Nanobody replacements against a plasmid stabilization protein

The binder covered a surface made of a short strand, two helices and nearby loops on a plasmid stabilization protein from Verrucomicrobiales. Hydrophobic side chains lay along the strand and helices, bordered by charged ones. All structures and binding effects described here came from computed predictions, with nothing measured at the bench.

Target sequence: MSKDKLPFRLHPEADREAIAATKWITEDDPYQGSLFKDALTSAIRKAQEQWTIYRVFDGEYRKIRVGKFTYAIIFRVQNEEIQILAVMHLHRKPGYWKERSETWSE

Starting nanobody sequence: QVQLVESGGGLVQAGGSLRLSCAASGITISKNDMAWYRQDPGKQRALVARIIRIGITDYDDSVKGRFTISRDNAKNTVHLQMNSLKPEDTAVYYCNAFDIDTGEDYWGQGTQVTVSS

Modelled complex:
């Protein structure tokens, strides 16, 4: 089987985190806000295309840093899709997203 | 009641362009993930292009660089600009809205795109 790009979904709380992070950064510097969106897009694409190179930690979770920013996407691969559980600020304690993975229907 | 109405399909020669439009009512497109899917006879619908709520776009590799999805929030309308069309792009194209909070999908009735060689 050839390796293909997997589709992705954001958990509703991860979507809200991405919006909040983008808004916070944009309010400080609109140019940095646009760079953050680009970096987030790139991190998601890396998960979609190359997820196997990002080592699993703490069960089935993987992470990719969002460019130079103090954020990472936290994701798992299930049902042949990239499930993004968090857009986490790196100063937060890891693991708060686990409830999301347990309660995320479908 | 949510309604998605596609328009802009038709017959075009290879190398040409089309602009598909999806007029939405009953939902606000900026609060949903919006997408275009295609369906070939006997196959399941396949994602062509998507713009998620925060504005990040996602394209099938076969259309990247040729197709562009966009939103016009003021008109509550989503577009798919289709350039450099190929016979392989021939399909029924469907507008999709996905409510990330409820998990509900909404679909239009589709518009035919036919690309002649």

Residues were numbered sequentially along each chain, without an antibody numbering scheme. In the starting model, the binder's CDR2 loop made most of the contacts, while CDR3 met the target around Pro12 and Arg16. Each step was compared with the parent sequence, meaning the best design up to that point.

Step 1. Ile56Leu, in CDR2, was predicted to weaken binding. The binder's Ile56 had packed against Leu40 and Thr41 on a target helix, and leucine touched the same residues, so the contacts did not explain the decline. The two side chains are equal in size, but isoleucine branches closer to the backbone, which may have suited this surface better. Ile56 stayed.

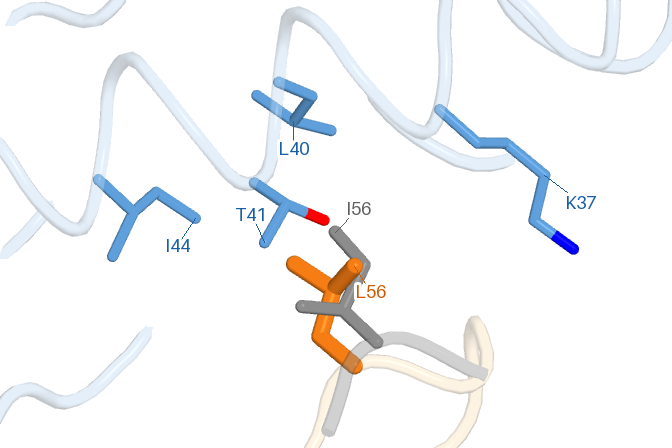
Ile56Leu near target Lys37, Leu40, Thr41 and Ile44, with the old side chain in gray, the new one in orange and target residues in blue. Dashes in these pictures mark polar contacts in a single prediction; the description keeps to bonds found in a majority of the models.

Step 2. Gly103Arg, in CDR3, was expected to improve binding. Glycine had made no lasting contact with the target, whereas arginine formed a salt bridge with Glu106, the last residue of the target chain. A long, positive side chain probably helped by reaching an acidic group that glycine could not. Arg103 entered the parent sequence.

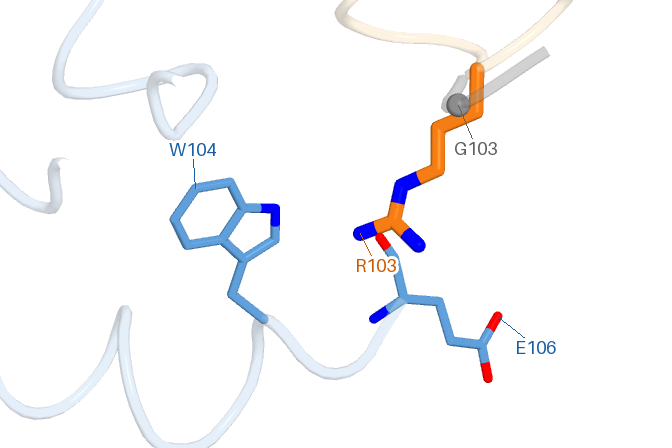
Gly103Arg with target Trp104 and Glu106.

Step 3. Introducing Arg50Ile in CDR2 gave a large decline in predicted binding. The binder's Arg50 had both packed against Phe8 on the target strand and hydrogen-bonded to its backbone. With isoleucine, the binder could not be placed reliably. Isoleucine is shorter and has no side-chain donor, so loss of the hydrogen bond was a plausible cause. Arg50 was retained.

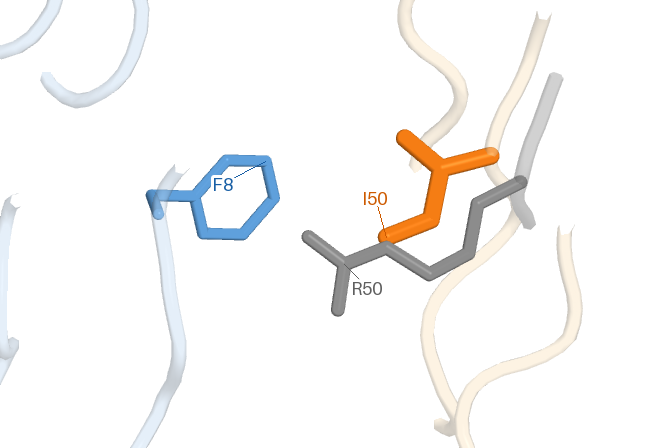
Arg50Ile with target Phe8.

Step 4. My guess from the prediction was that Ile56Val with Asp101Ser left binding about unchanged. Valine shifted the packing from target Leu40 and Thr41 to Thr41 and Ile44. In CDR3, serine gave up the salt bridge between Asp101 and target Arg16. Elsewhere, the binder's Ile54 lost a backbone hydrogen bond to target Lys37, and its Arg53 no longer sat near the like charge of Arg16. Gains and losses may have cancelled, and neither replacement was kept.

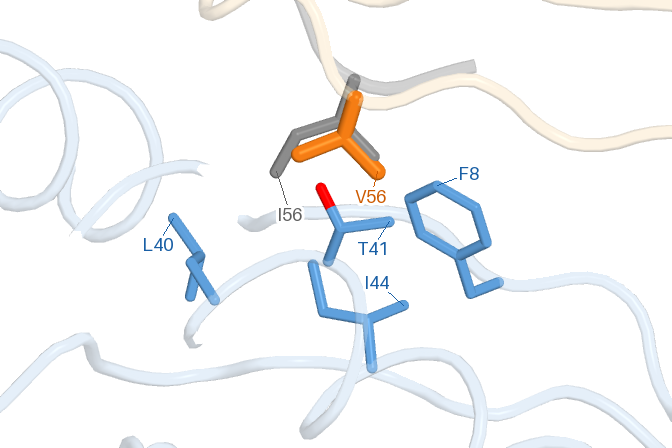
Ile56Val with target Phe8, Leu40, Thr41 and Ile44.

Step 5. Arg50Leu with Ile52Phe, both in CDR2, was expected to weaken binding greatly. In the parent sequence, Arg50 had engaged target Phe8, and Ile52 had packed on Phe8 and Leu10. The variant yielded no dependable binding arrangement. It lost a hydrogen-bond donor and gained a bulky ring against the same strand, and this step could not separate those effects. Both replacements were dropped.

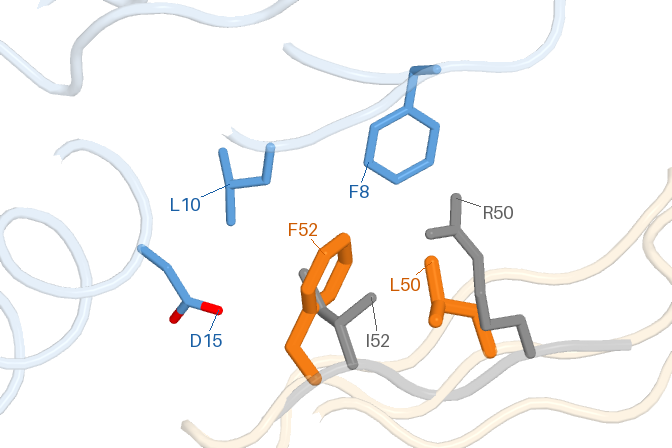
Arg50Leu and Ile52Phe with target Phe8, Leu10 and Asp15.

Step 6. With Arg50Pro came a steep fall in modelled binding. The position of the binder became uncertain, leaving no new contacts to interpret. Proline could offer neither arginine's reach across target Phe8 nor its hydrogen bond, and the ring may also have strained the binder's backbone. The parent sequence was unchanged.

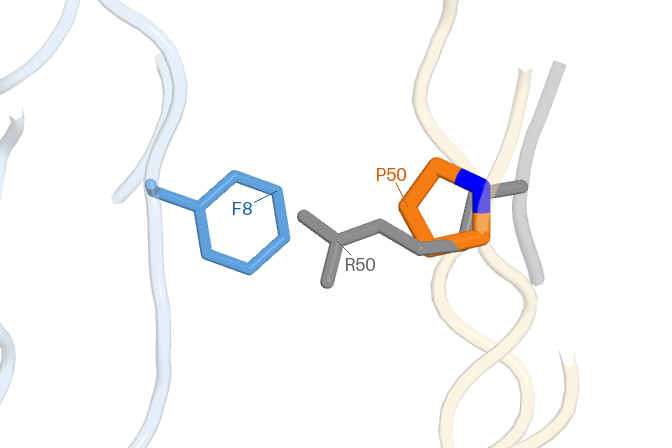
Arg50Pro with target Phe8.

Step 7. My reading of the prediction was that Asp58Leu with Asp101Ser weakened binding severely. Asp58, in CDR2, had formed a salt bridge with target Lys5 and packed on Phe8, while Asp101 had paired with target Arg16. Without these acidic groups, no trustworthy complex emerged. Asp101Ser had been tolerated in step 4, which cast suspicion on Asp58Leu or on the combined loss, but Asp58Leu was not tested alone. Both aspartates stayed.

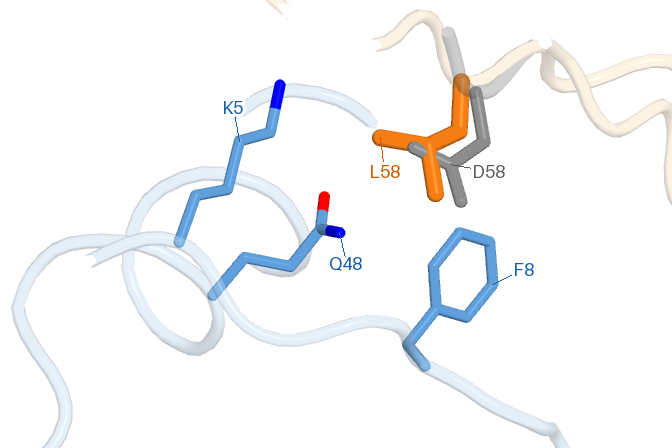
Asp58Leu with target Lys5, Phe8 and Gln48.

Step 8. Ile54Val, in CDR2, was expected to strengthen binding. Isoleucine had packed against Ala18, Ile19 and Thr22 on a target helix, with a backbone hydrogen bond to target Lys37. Valine kept the packing and lost the hydrogen bond, so the contacts alone did not account for the gain. Being one carbon smaller, it may have fitted the helix face more easily. Val54 joined Arg103 in the parent sequence.

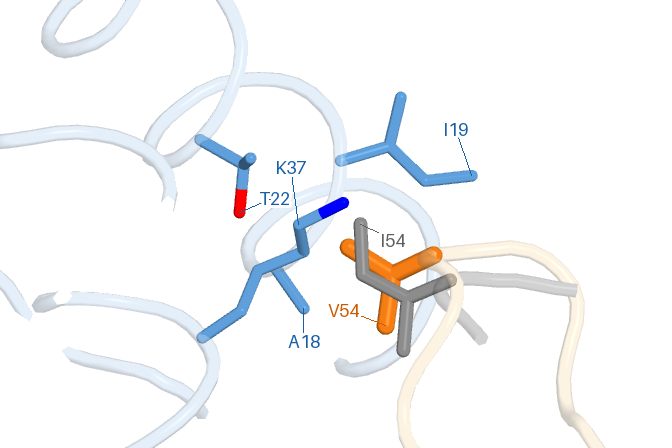
Ile54Val with target Ala18, Ile19, Thr22 and Lys37.

Step 9. Introducing Arg103Val produced a large drop in predicted binding. The binder's Arg103 had packed against target Glu106 and formed a salt bridge with it, despite lying near the like charge of target Arg9. Valine made no stable contact. Any relief from repulsion apparently failed to make up for losing the acidic partner, and Arg103 was retained.

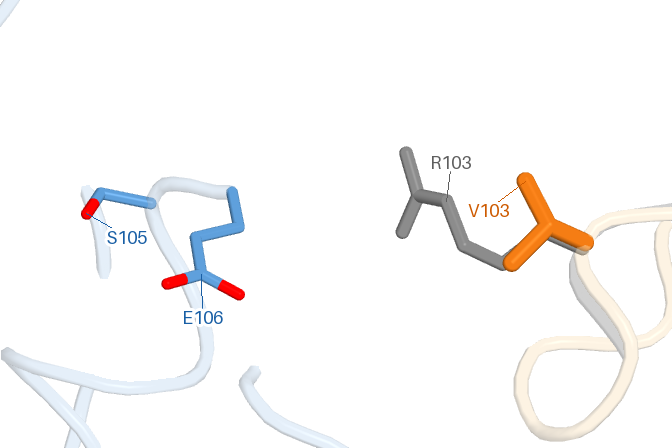
Arg103Val with target Ser105 and Glu106.

Step 10. The prediction suggested that Arg103Phe made binding far weaker. Phenylalanine could not reproduce the salt bridge to target Glu106, and the binder had no reliable placement. Alongside the glycine and valine results, this implied that positive charge or polar reach mattered here, and that bulk was no substitute. The replacement was discarded.

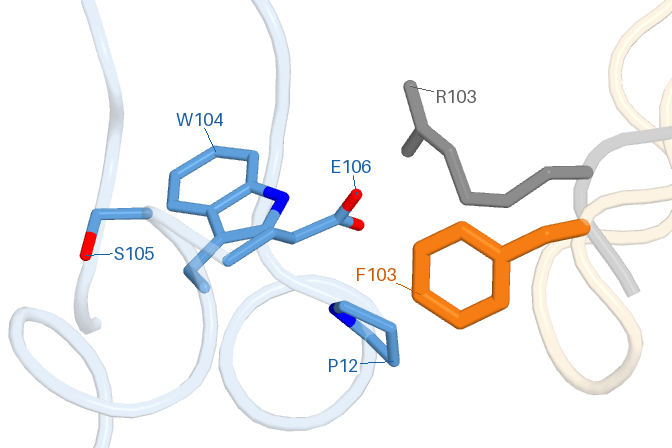
Arg103Phe with target Pro12, Trp104, Ser105 and Glu106.

Step 11. Arg50Val was expected to weaken binding sharply. The modelled complex was too uncertain to show what became of the packing on target Phe8. Like isoleucine, leucine and proline, valine was nonpolar and shorter than arginine. The shared result suggested a need for arginine's length, its hydrogen bond or its charge, without distinguishing among them. Arg50 stayed.

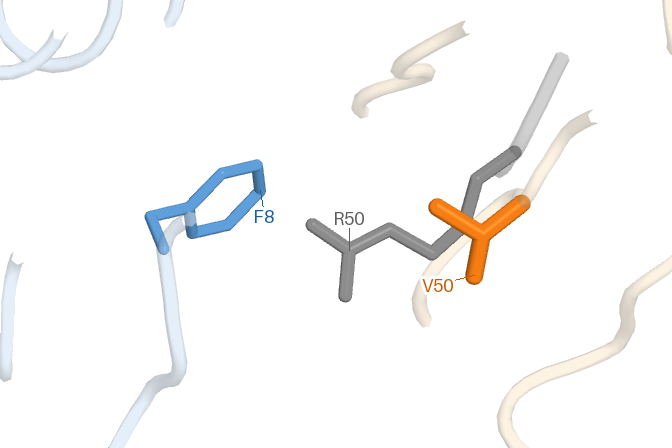
Arg50Val with target Phe8.

Step 12. Putting in Ile56Trp brought a major decline in computed binding. Isoleucine had rested against target Leu40 and Thr41, but with tryptophan no convincing arrangement was found. The indole ring was probably too large for the space beside that helix. Together with steps 1 and 4, this pointed to a preference for a compact side chain branched near the backbone. Ile56 was kept.

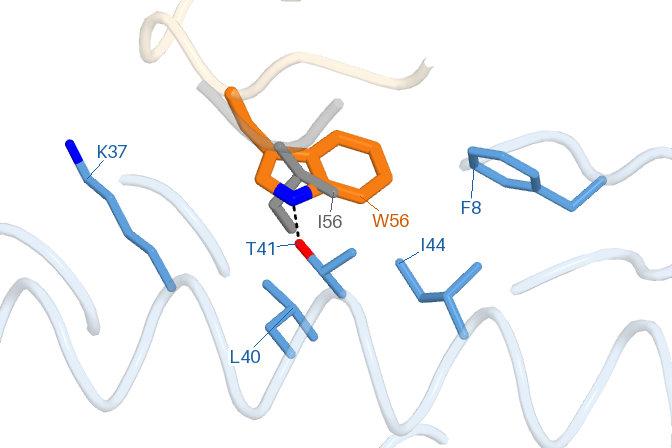
Ile56Trp with target Phe8, Lys37, Leu40, Thr41 and Ile44.

Step 13. My guess from the model was that Asp33Glu with Thr57Lys strengthened binding. In CDR1, glutamate remained near the like charge of target Asp15, as aspartate had been. In CDR2, threonine had only grazed target Thr41, and lysine made no lasting contact. The binder's Arg53 gained packing against Asp15, so the benefit may have been indirect, and it could not be assigned to either replacement. Both entered the parent sequence.

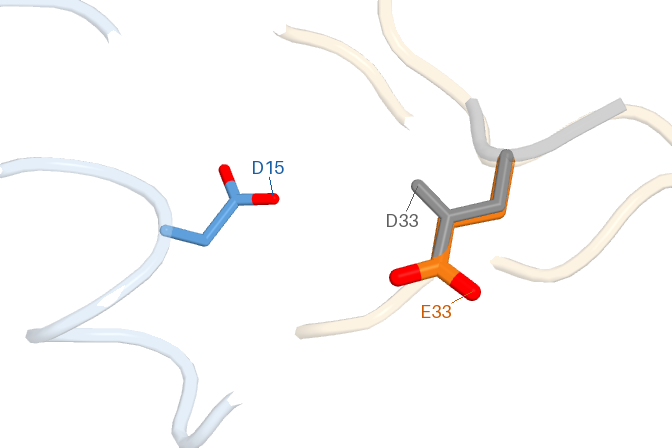
Asp33Glu with target Asp15.

Step 14. Ile52Phe was expected to weaken binding. In this parent sequence, Ile52 packed on target Leu10, and phenylalanine reached Phe8 as well. However, the binder's Arg53 lost its packing on target Asp15, Glu33 moved away from Asp15, and Ile56 traded target Thr41 for Lys37. The ring seemed to displace its neighbours. The milder decline than in step 5 was consistent with Arg50Leu contributing there, although the parents differed. Ile52 stayed.

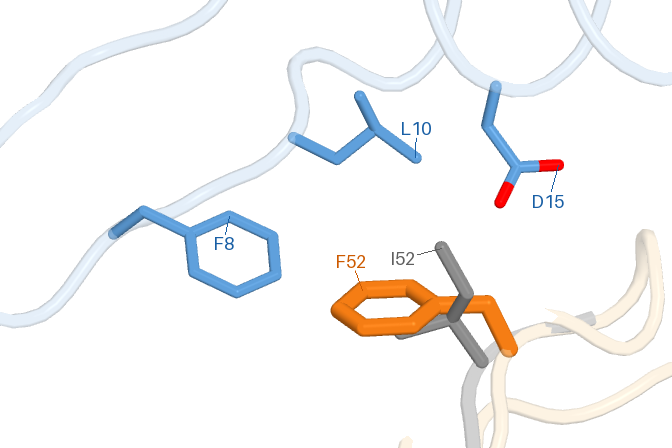
Ile52Phe with target Phe8, Leu10 and Asp15.

Step 15. Introducing Arg53Ser with Asp101Asn gave a large decline in predicted binding. Arg53, in CDR2, had packed on target Asp15 and Ile19 and formed a salt bridge with Asp15, while lying near Arg16. Serine offered only a hydrogen bond to Asp15. Asparagine lost Asp101's salt bridge to Arg16 and just brushed target Pro12. The binder's Ile100 also lost target Leu10, and Arg50 approached the like charge of target Arg9. New contacts from binder Glu33 to Arg9 and from binder Arg103 to target Trp104 did not compensate. Lost charge pairing along this helix was a likely cause, though neither replacement was isolated. Both were rejected.

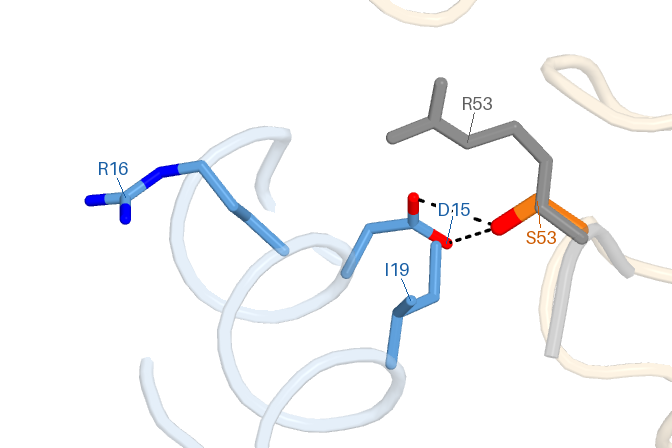
Arg53Ser with target Asp15, Arg16 and Ile19.

Step 16. The prediction indicated that Ile52Leu left binding essentially unchanged. Leucine kept the contact with target Leu10 and added Phe8, while the binder's Arg53 lost its packing on target Asp15. These changes may have offset each other, and an aliphatic side chain of the same size seemed easier to accommodate than phenylalanine. Ile52 remained in the parent sequence.

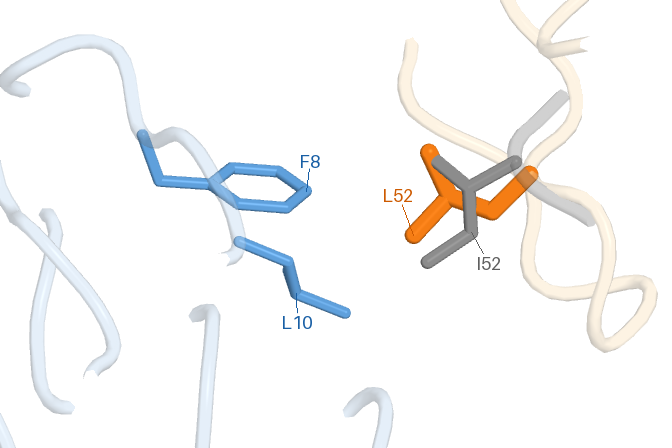
Ile52Leu with target Phe8 and Leu10.

Step 17. Asp99Asn, in CDR3, was expected to leave binding about as it was. Neither aspartate nor asparagine made a steady contact with the target, which probably explained why removing the charge mattered so little. The replacement was not carried forward.

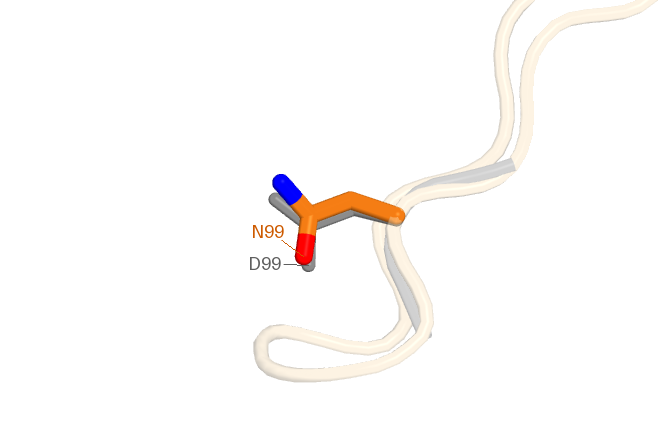
Asp99Asn, with no target residue close enough to be drawn.

The best design was the one from step 13, carrying Asp33Glu, Ile54Val, Thr57Lys and Gly103Arg. It was predicted to bind far better than the starting nanobody, and its interface was modelled with confidence.

Final sequence: QVQLVESGGGLVQAGGSLRLSCAASGITISKNEMAWYRQDPGKQRALVARIIRVGIKDYDDSVKGRFTISRDNAKNTVHLQMNSLKPEDTAVYYCNAFDIDTREDYWGQGTQVTVSS

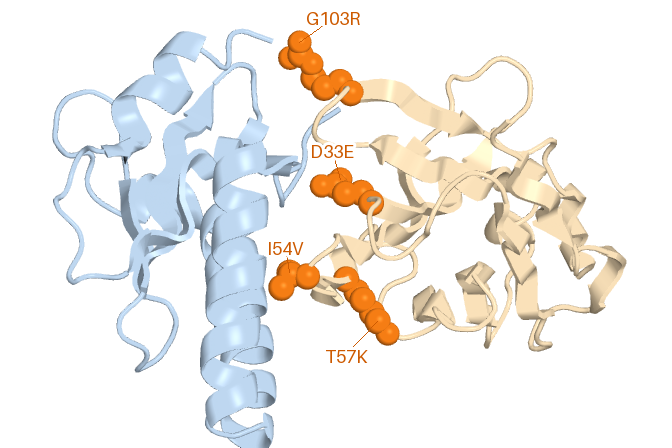
The whole final complex, with the target in pale blue, the binder in pale orange and side chains that differ from the start as orange spheres.

The predictions favored an interface carried mainly by CDR2. Against the target strand, they called for arginine at binder position 50, packing on Phe8 and hydrogen-bonding to its backbone, and isoleucine or leucine at 52 beside Leu10. Against the helices, they preferred compact, branched side chains: valine at 54 on Ala18, Ile19 and Thr22, and isoleucine at 56 on Leu40 and Thr41. The binder's Ile100 on target Leu10, Pro12 and Asp15, and its framework Asp61 paired with target Lys5 and Arg45, were also part of the interface but were never varied.

Around this core, the predictions favored keeping binder Arg53 opposite target Asp15, Asp101 opposite Arg16, and Asp58 beside Phe8. These positions were changed only in pairs, and the loss of Asp101 was tolerated once. Arginine was preferred at 103, although its salt bridge to target Glu106 was not among the final model's contacts. Glu33 and Lys57 were supported only together. The changes to avoid, according to the predictions, were nonpolar side chains at 50 or 103, aromatic rings at 52 or 56, leucine at 56, and removing the charge at 101 together with that at 53 or 58.